Minibinder variants against a Halobacteriales sugar kinase

The target is the bifunctional 2-dehydro-3-deoxygluconokinase/2-dehydro-3-deoxygalactonokinase of Halobacteriales. Its site consists mainly of an exposed strand and the helix beside it. Every change in binding described here, like every structure, is a computational prediction that no measurement has confirmed.

Target sequence: MADLLAVGATALELTPPDDERLETATELSVSVTGPASNAAIAASRLGTASAWLSKLSDDALGRRVAGELRRHGVEPAVCWDEGRQGLSFVERATTPRDDGRIDDRAGAAVASLMPDDLPALDLQGAETLFTSGATLALSDTLAGTVEELFAAFDGRTALALSRSRTLDSSVARIESMLSTTNVLLASEAGAAALGEDGTPPEAAHALAAAHDLDTVVLADSGGDALVWHERTVHEHDPPDTETVDERGAFDALCGGFLGRRIAGDSVNEALAAGVACRALARTVPGPVPLVTPEEVDDTIAMMDGERSGRR

Starting binder, 66 residues: MKLVKIVQKNGPINIYVSGGKILFFRFADGETKVIDLDDEDNREEAREILADYDVDLDDFIDEYIN

Computed backbone of the complex, before any changes:
């Protein structure tokens, strides 16, 4: 009985040791990552009953994906298939080098997910259905399935847009999805892809007005975020943060925000939690948002102290 | 976007004007209310907000927007 349903794909993310390169490393660390699964993990770790809807390879790699989600309290609501598990090879950015990424996701089992493939879990009782722009970009079949789920879902629908290689080429499909979307969470790149180049409050209002959105969350690269809801904007700045790894941080914001909204927090309170989740995710290597409720609450309190401006 | 700052006894309010028709009323507590001047209900809300600062909406529009 999940309150958050996150539909999407994962990759097994393969990274060299910190001081090595993909070209010469002999060992790679493995993690499970995807925008929808990462957001579900963040929400689950904050106490939201979360399920992940997908299709996995019926082999050791697919079982590894399911196992990692269960480790973080997310129920894998998946079907199993003969397709393969997608891989992503990543070198973390170290200035002056940018992140290096090689995706090997062609033919992934999730690319053939149909609505009828999903387990007969109780989708009717969920509060929120969530997906990402990256999910919509993976294949026409998967995008069509997600579109059908959004159109049929009686609860709140949420879409996240962040930087990706396919973002600009997916804009038409993303805009079509917005007609059935209640909540949009976007990075600067996501907002820009939808044609909004004003200040963040201007962009949030324009997006809400153009697409009849109930809620718009915008997050910049520095960690500042705002939420537009009912023609009101609330803003939160992150705490002082020593960033170790940016991967998955935006997803952590999404999961923290959505999880706290499901728990009954106001949009302002939920945004504070999302910003806190993002900051905490940045302090740990790897894309999985390893947060706890106590850490989030402590971080929110730290953000409030910094906002006082008494120094 | 164009900033108009009003300082009154109840604290300052910053009003950002976007495109000549969208007002962003930023209150001292950090909350921002968004007003579309092309929407009649929005205009009435703006009038009520500005009245708390002893400002007439039509005068505001004439001075800062038109």
């Amino acid at each position: 009985m999940a309150d958050l349903l996150a539909v999407g794909a994962t990759a097994l993310e393969l990274t060299p040791p910190d001081d090595e390169r993909l070209e010469t490393a002999t060992e790679l660390s493995v993690s499970v990552t995807g925008p929808a699964s990462n957001a579900a993990i963040a929400a689950s770790r904050l106490g939201t009953a979360s399920a992940w809807l997908s299709k996995l390879s019926d082999d050791a790699l697919g079982r590894r994906v399911a196992g990692e989600l269960r480790r973080h309290g997310v129920e894998p609501a998946v079907c199993w298939d003969e397709g393969r598990q997608g891989l992503s090879f990543v070198e973390r950015a170290t200035t002056p080098r940018d992140d290096g990424r090689i995706d090997d996701r062609a033919g992934a089992a999730v690319a053939s997910l149909m609505p009828d493939d999903l387990p007969a879990l109780d989708l009717q009782g969920a509060e929120t259905l969530f997906t990402s722009g990256a999910t919509l970009a993976l294949s026409d079949t998967l995008a069509g399935t997600v579109e059908e789920l959004f159109a049929a879902f009686d609860g709140r629908t949420a879409l996240a847009l962040s930087r990706s290689r396919t973002l600009d080429s997916s804009v038409a499909r993303i805009e079509s999805m917005l007609s059935t979307t209640n909540v949009l969470l976007a990075s600067e790149a996501g907002a820009a892809a939808l044609g909004e180049d004003g200040t963040p409050p201007e962009a949030a209002h324009a997006l809400a007005a153009a697409h009849d959105l109930d809620t718009v969350v915008l997050a910049d690269s520095g960690g500042d975020a705002l939420v537009w809801h009912e023609r009101t904007v609330h803003e939160h700045d992150p705490p002082d943060t020593e960033t170790v790894d940016e991967r998955g941080a935006f997803d952590a914001l999404c999961g923290g925000f959505l999880g706290r909204r499901i728990a009954g927090d106001s949009v302002n309170e939920a945004l504070a939690a999302g910003v806190a989740c993002r900051a905490l995710a940045r302090t740990v290597p790897g894309p999985v948002p390893l947060v706890t409720p106590e850490e989030v609450d402590d971080t929110i309190a730290m953000m409030d102290g910094e906002r006082s401006g008494r120094r | 976007m164009k900033l108009v700052k009003i300082v009154q006894k109840n604290g300052p309010i910053n009003i950002y004007v976007s495109g000549g028709k969208i007002l962003f009323f930023r209150f001292a507590d950090g909350e921002t209310k968004v007003i579309d001047l092309d929407d009649e209900d929005n205009r009435e809300e703006a009038r009520e907000i500005l009245a708390d600062y002893d400002v007439d909406l039509d005068d505001f529009i004439d001075e800062y927007i038109n």

Target residues at this site all have three-digit numbers, while binder positions run from 1 to 66. The binder's fourth strand pairs with the target through backbone hydrogen bonds, Thr32 to Val233 and Val34 to Arg231. Binder Met1, Ser18, Ile22 and Phe24 face the target helix carrying Pro201, Glu202 and His205. Salt bridges join binder Arg26 to Glu235 and binder Glu45 to Arg231. Each candidate is made from the working design, the best so far, and compared with it.

The first candidate, I22L+V34A, ranks far worse than the start. Both original side chains rest against the target's His205, so reshaping one and shortening the other may loosen that patch. The candidate has no reliably modelled complex in which to check this.

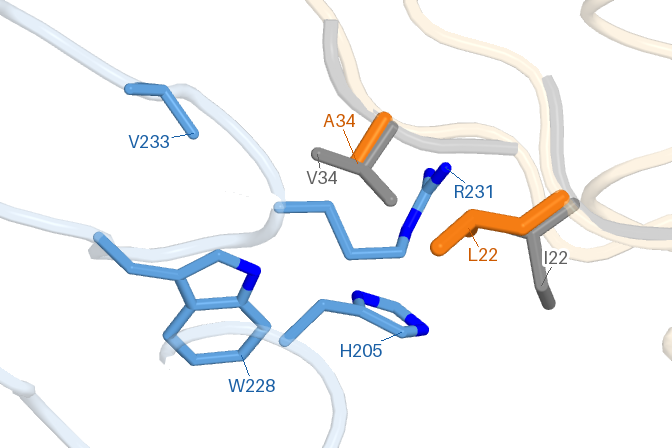
V34A and I22L near target His205 and Arg231, with old side chains in gray, new ones in orange and target residues in blue. Only one of the repeated predictions is pictured each time, with dashes for its possible hydrogen bonds; some don't hold up in repeat predictions, and the text doesn't count them.

F24Y+K33E+I35S+E45R comes out far behind in the prediction and cannot be placed with confidence. Glu45 pairs with the target's Arg231, so an arginine there plausibly brings repulsion. However, Phe24's packing against the target helix and Lys33's hydrogen bond to Thr232 are also at stake.

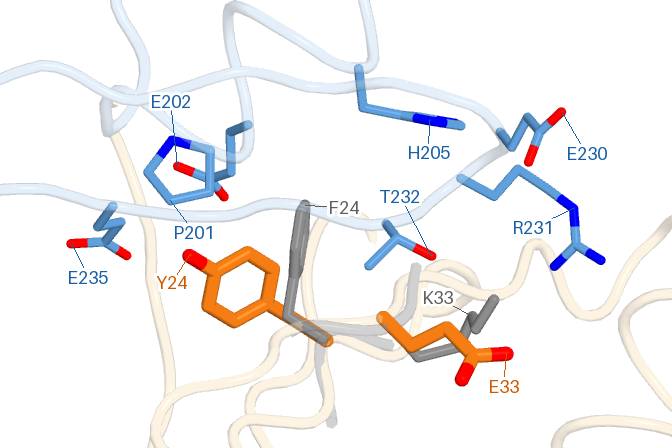
F24Y and K33E, laid onto the earlier design's pose, near target Pro201, Glu202 and Thr232.

With M1N+S18R+I22S+E31Q, the design ranks far worse. Met1 and Ser18 normally touch target Glu202, Ile22 touches His205, and Glu31 lies against Thr232 and His234. Lost nonpolar surface or crowding at position 18 could be responsible, but no dependable pose emerges.

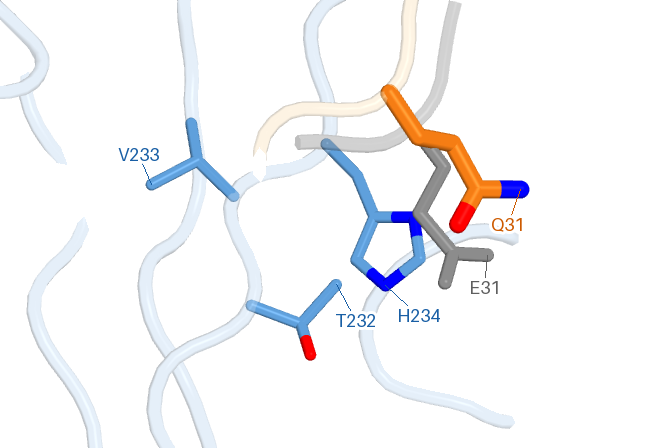
E31Q beside target Thr232, Val233 and His234.

E31V+T32I comes out far ahead in the prediction and becomes the working design. Ile32 keeps the backbone bond to target Val233 and also reaches Pro201, while Val31 retains His234 but gives up Thr232. Both new residues are β-branched and nonpolar, which suits a strand lying over this patch. Better burial is a likely explanation, although their contributions are not separated.

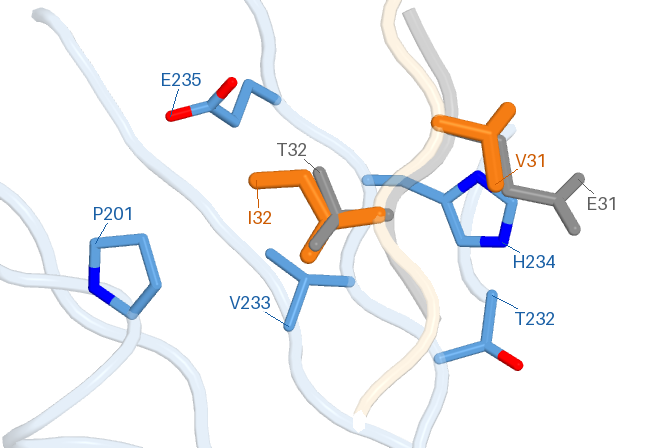
T32I and E31V with target Pro201, Val233 and His234.

Next, M1H+F24N ranks far worse. In the working design, Phe24 covers target Pro201, Glu202 and His205, and Met1 touches Thr199 and Glu202. A small polar asparagine probably cannot replace the ring, though Met1 changes too and the new contacts are uncertain.

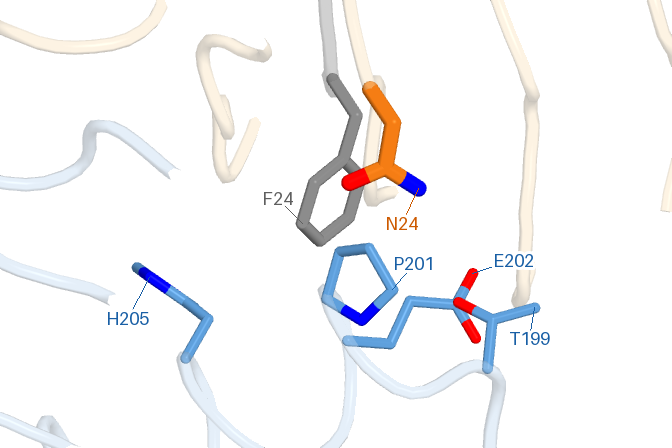
F24N near target Pro201, Glu202 and His205.

V31E+N42D falls far behind in the prediction. Glu31 regains target Thr232, and Asp42 replaces asparagine's hydrogen bond to Arg231 with a salt bridge. Along the strand, however, Lys33 loses its bond to Thr232 and Val34 loses a backbone bond to Arg231. These losses may outweigh both the new bridge and the relief of a like-charge approach between Lys33 and Arg231.

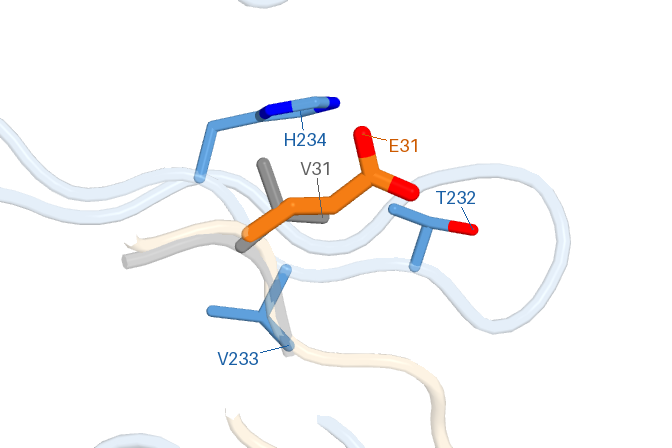
V31E beside target Thr232 and His234.

I13L+V31K ranks better, and both mutations are carried forward. The longer Lys31 lies along target Thr232 as well as His234, and binder Met1 gains a backbone hydrogen bond to Glu202. Position 13 has no lasting contact with the target, so any effect it has is presumably indirect.

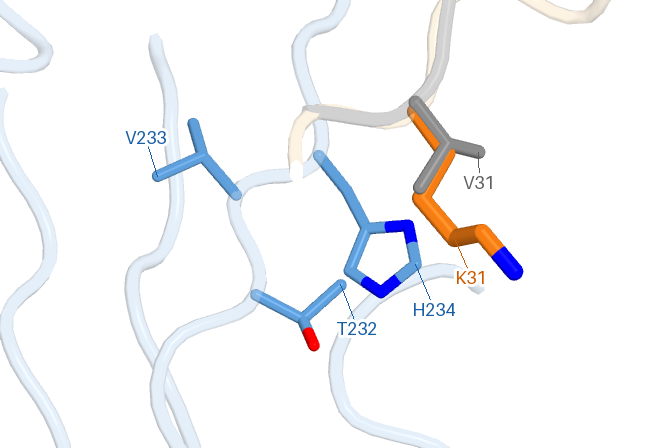
V31K beside target Thr232 and His234.

K2E+V17L+K31V+V34I comes out ahead in the prediction and is the new working design. Positions 2 and 17 make no consistent target contact, Val31 drops Thr232, and Ile34 keeps valine's partners, His205 and Arg231. The contacts do not explain the gain.

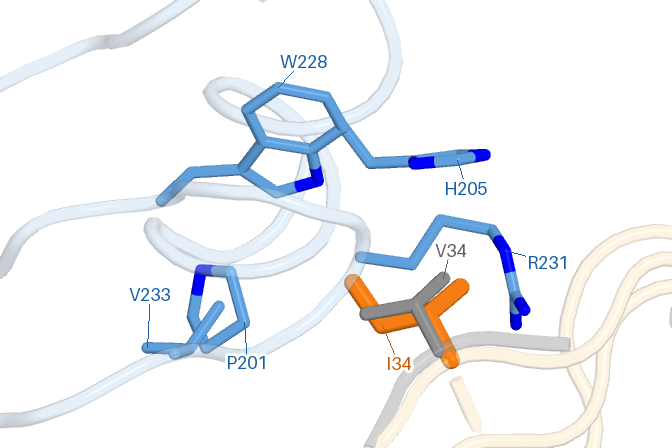
V34I among target His205, Trp228 and Arg231.

The candidate I34Y+E45D ranks far worse. Tyr34 preserves the strand pairing and adds a hydrogen bond to target His205, and Asp45 still bridges to Arg231. No loss is evident in the contacts; the bulky ring may fit poorly, or the shorter acid may strain to reach its partner.

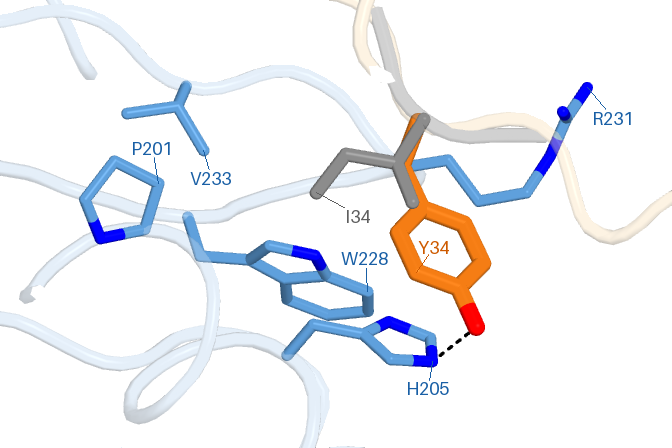
I34Y among target His205, Trp228 and Arg231.

S18H+I35D lands far behind in the prediction, without a trustworthy pose. Histidine replaces a small serine that hydrogen-bonds to target Glu202. Ile35 only grazes Arg231, but aspartate is a poor strand former and could unsettle the binder's pairing strand.

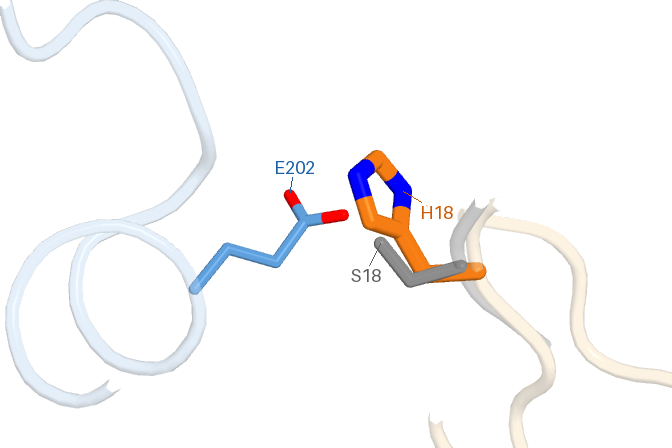
S18H, laid onto the earlier design's pose, beside target Glu202.

For G30T+I34D, the ranking is far worse. Thr30 now touches target Arg307, and Asp34 hydrogen-bonds to His205 and Trp228 while losing one of its backbone bonds to Arg231. Partly burying a charge where isoleucine sat may cost more than the new bonds repay.

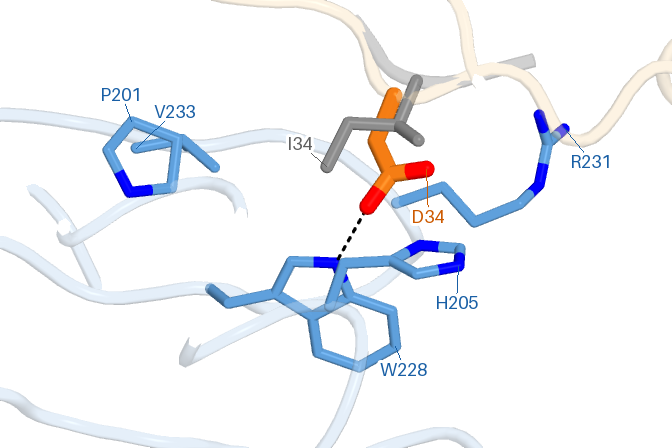
I34D among target His205, Trp228 and Arg231.

I32T+I34Y comes out far behind in the prediction. Thr32 keeps its backbone bond but no longer nestles against target Pro201 and Val233, and Tyr34 again bonds to His205. The result fits a need for nonpolar bulk at 32, a poor fit for tyrosine at 34, or both.

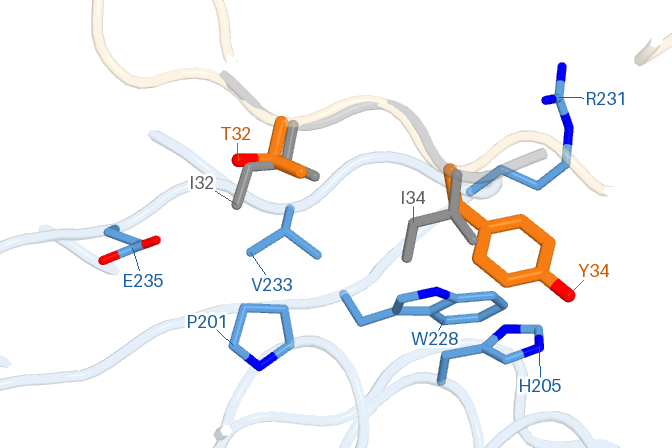
I34Y and I32T with target Pro201, His205 and Val233.

I34V+D59E ranks about level, so the working design stays. Val34 makes the same contacts as isoleucine, position 59 does not engage the target, and binder Lys33 picks up a bond to the backbone of Glu230. Valine and isoleucine appear nearly interchangeable at 34, which cautions against crediting V34I for the earlier gain.

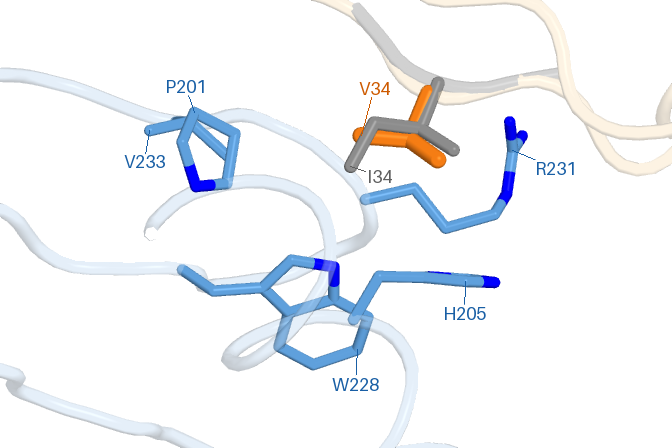
I34V among target His205, Trp228 and Arg231.

E2K+I34V+N42Q+I65V leaves the prediction essentially unchanged and is not kept. Gln42 still leans on target Arg231 but lacks asparagine's hydrogen bond, suggesting that this bond is dispensable here. Val34 holds its usual partners, and positions 2 and 65 have no persistent target contact.

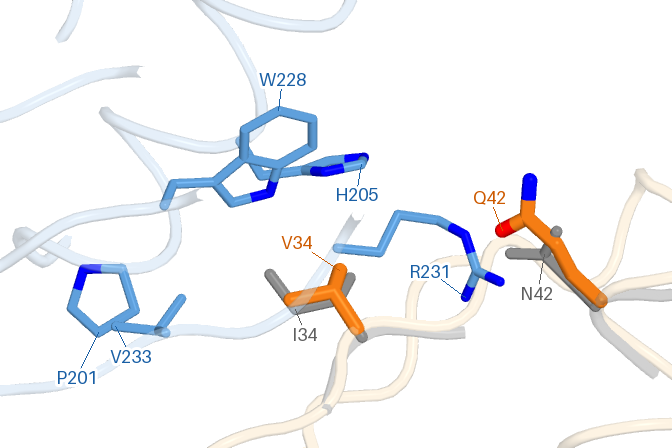
I34V and N42Q with target His205 and Arg231.

M1S+V31M ranks worse. Ser1 gives up both the packing and the backbone hydrogen bond that Met1 makes with target Glu202, while Met31 adds contact with Thr232. The loss at the binder's N-terminus is the more visible explanation, but it is not tested alone.

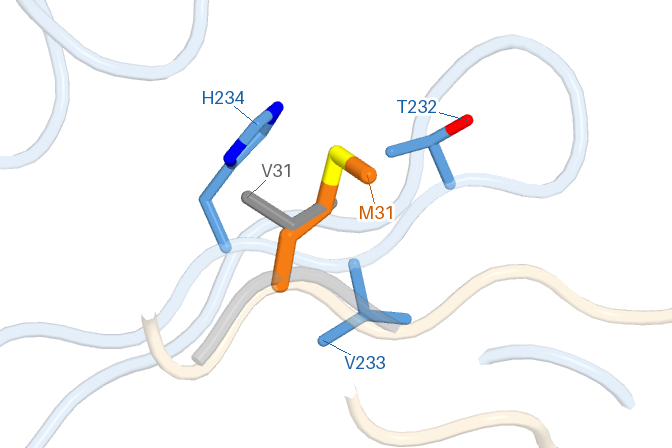
V31M beside target Thr232 and His234.

S18L+R26K+I32V+K33N comes out far behind in the prediction, and its placement is unreliable. Each mutation alters a residue with a target partner: Ser18 with Glu202, Arg26 with Glu235, Ile32 with Pro201 and Val233, and Lys33 with Thr232. Several modest losses may add up.

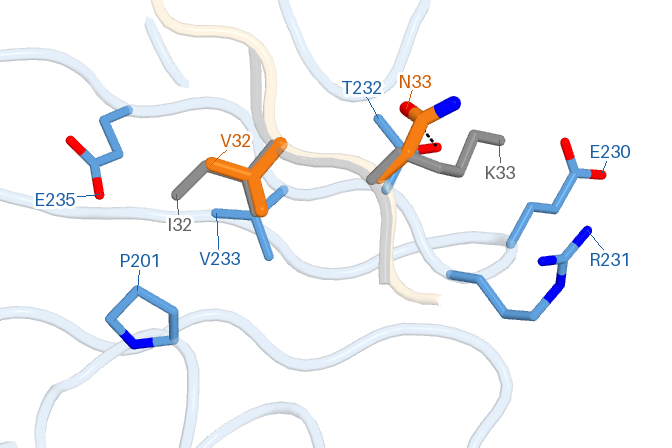
I32V and K33N near target Pro201, Thr232 and Val233.

S18Y+F24R ranks far worse. Arg24 forms a salt bridge with target Glu202 but abandons Pro201, and Tyr18 touches Glu202 without serine's hydrogen bond. Binder Met1 also loses its bond to Glu202, and Ile34 shifts toward Pro201, losing packing and a backbone bond with Arg231. The new charge pair apparently cannot offset this wider disturbance.

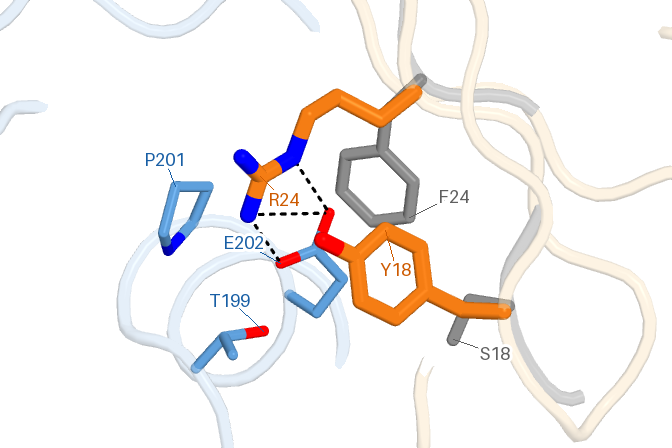
F24R and S18Y near target Thr199, Pro201 and Glu202.

The best design overall is the one produced by K2E+V17L+K31V+V34I. It differs from the start by K2E+I13L+V17L+E31V+T32I+V34I, comes out far ahead of it in the prediction, and has a confidently modelled interface.

Final sequence: MELVKIVQKNGPLNIYLSGGKILFFRFADGVIKIIDLDDEDNREEAREILADYDVDLDDFIDEYIN

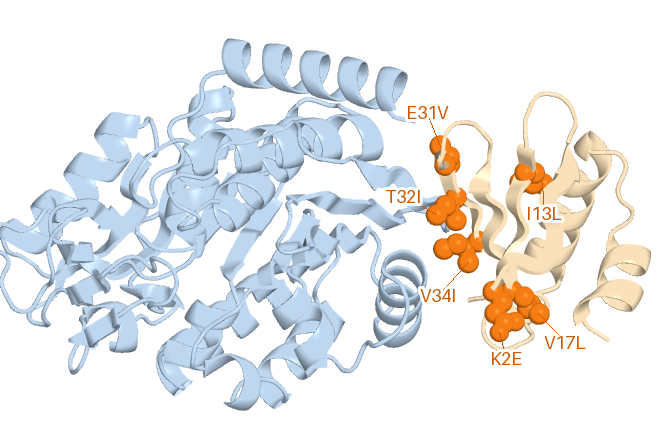
The final complex, with the target in pale blue, the binder in pale orange and side chains that differ from the start as orange spheres.

The predictions favor a binder strand paired with target Arg231 and Val233 and carrying branched nonpolar side chains: isoleucine at 32 to reach Pro201, and isoleucine or valine at 34 against His205. Position 31, over His234, holds valine or lysine in the better designs. Facing the target helix, they favor Phe24 over Pro201, with Met1 and a small Ser18 at Glu202. The better designs also keep the polar links from binder Arg26 to Glu235, Lys33 to Thr232 and Glu45 to Arg231.

Because mutations come in groups, these preferences are inferences. With that caution, the predictions argue against tyrosine or aspartate at 34, polar replacements for Phe24 or Ile32, bulky residues at 18, and reversed charges at 33 and 45. An extra hydrogen bond or salt bridge is not expected to help when it comes at the expense of strand pairing or nonpolar packing.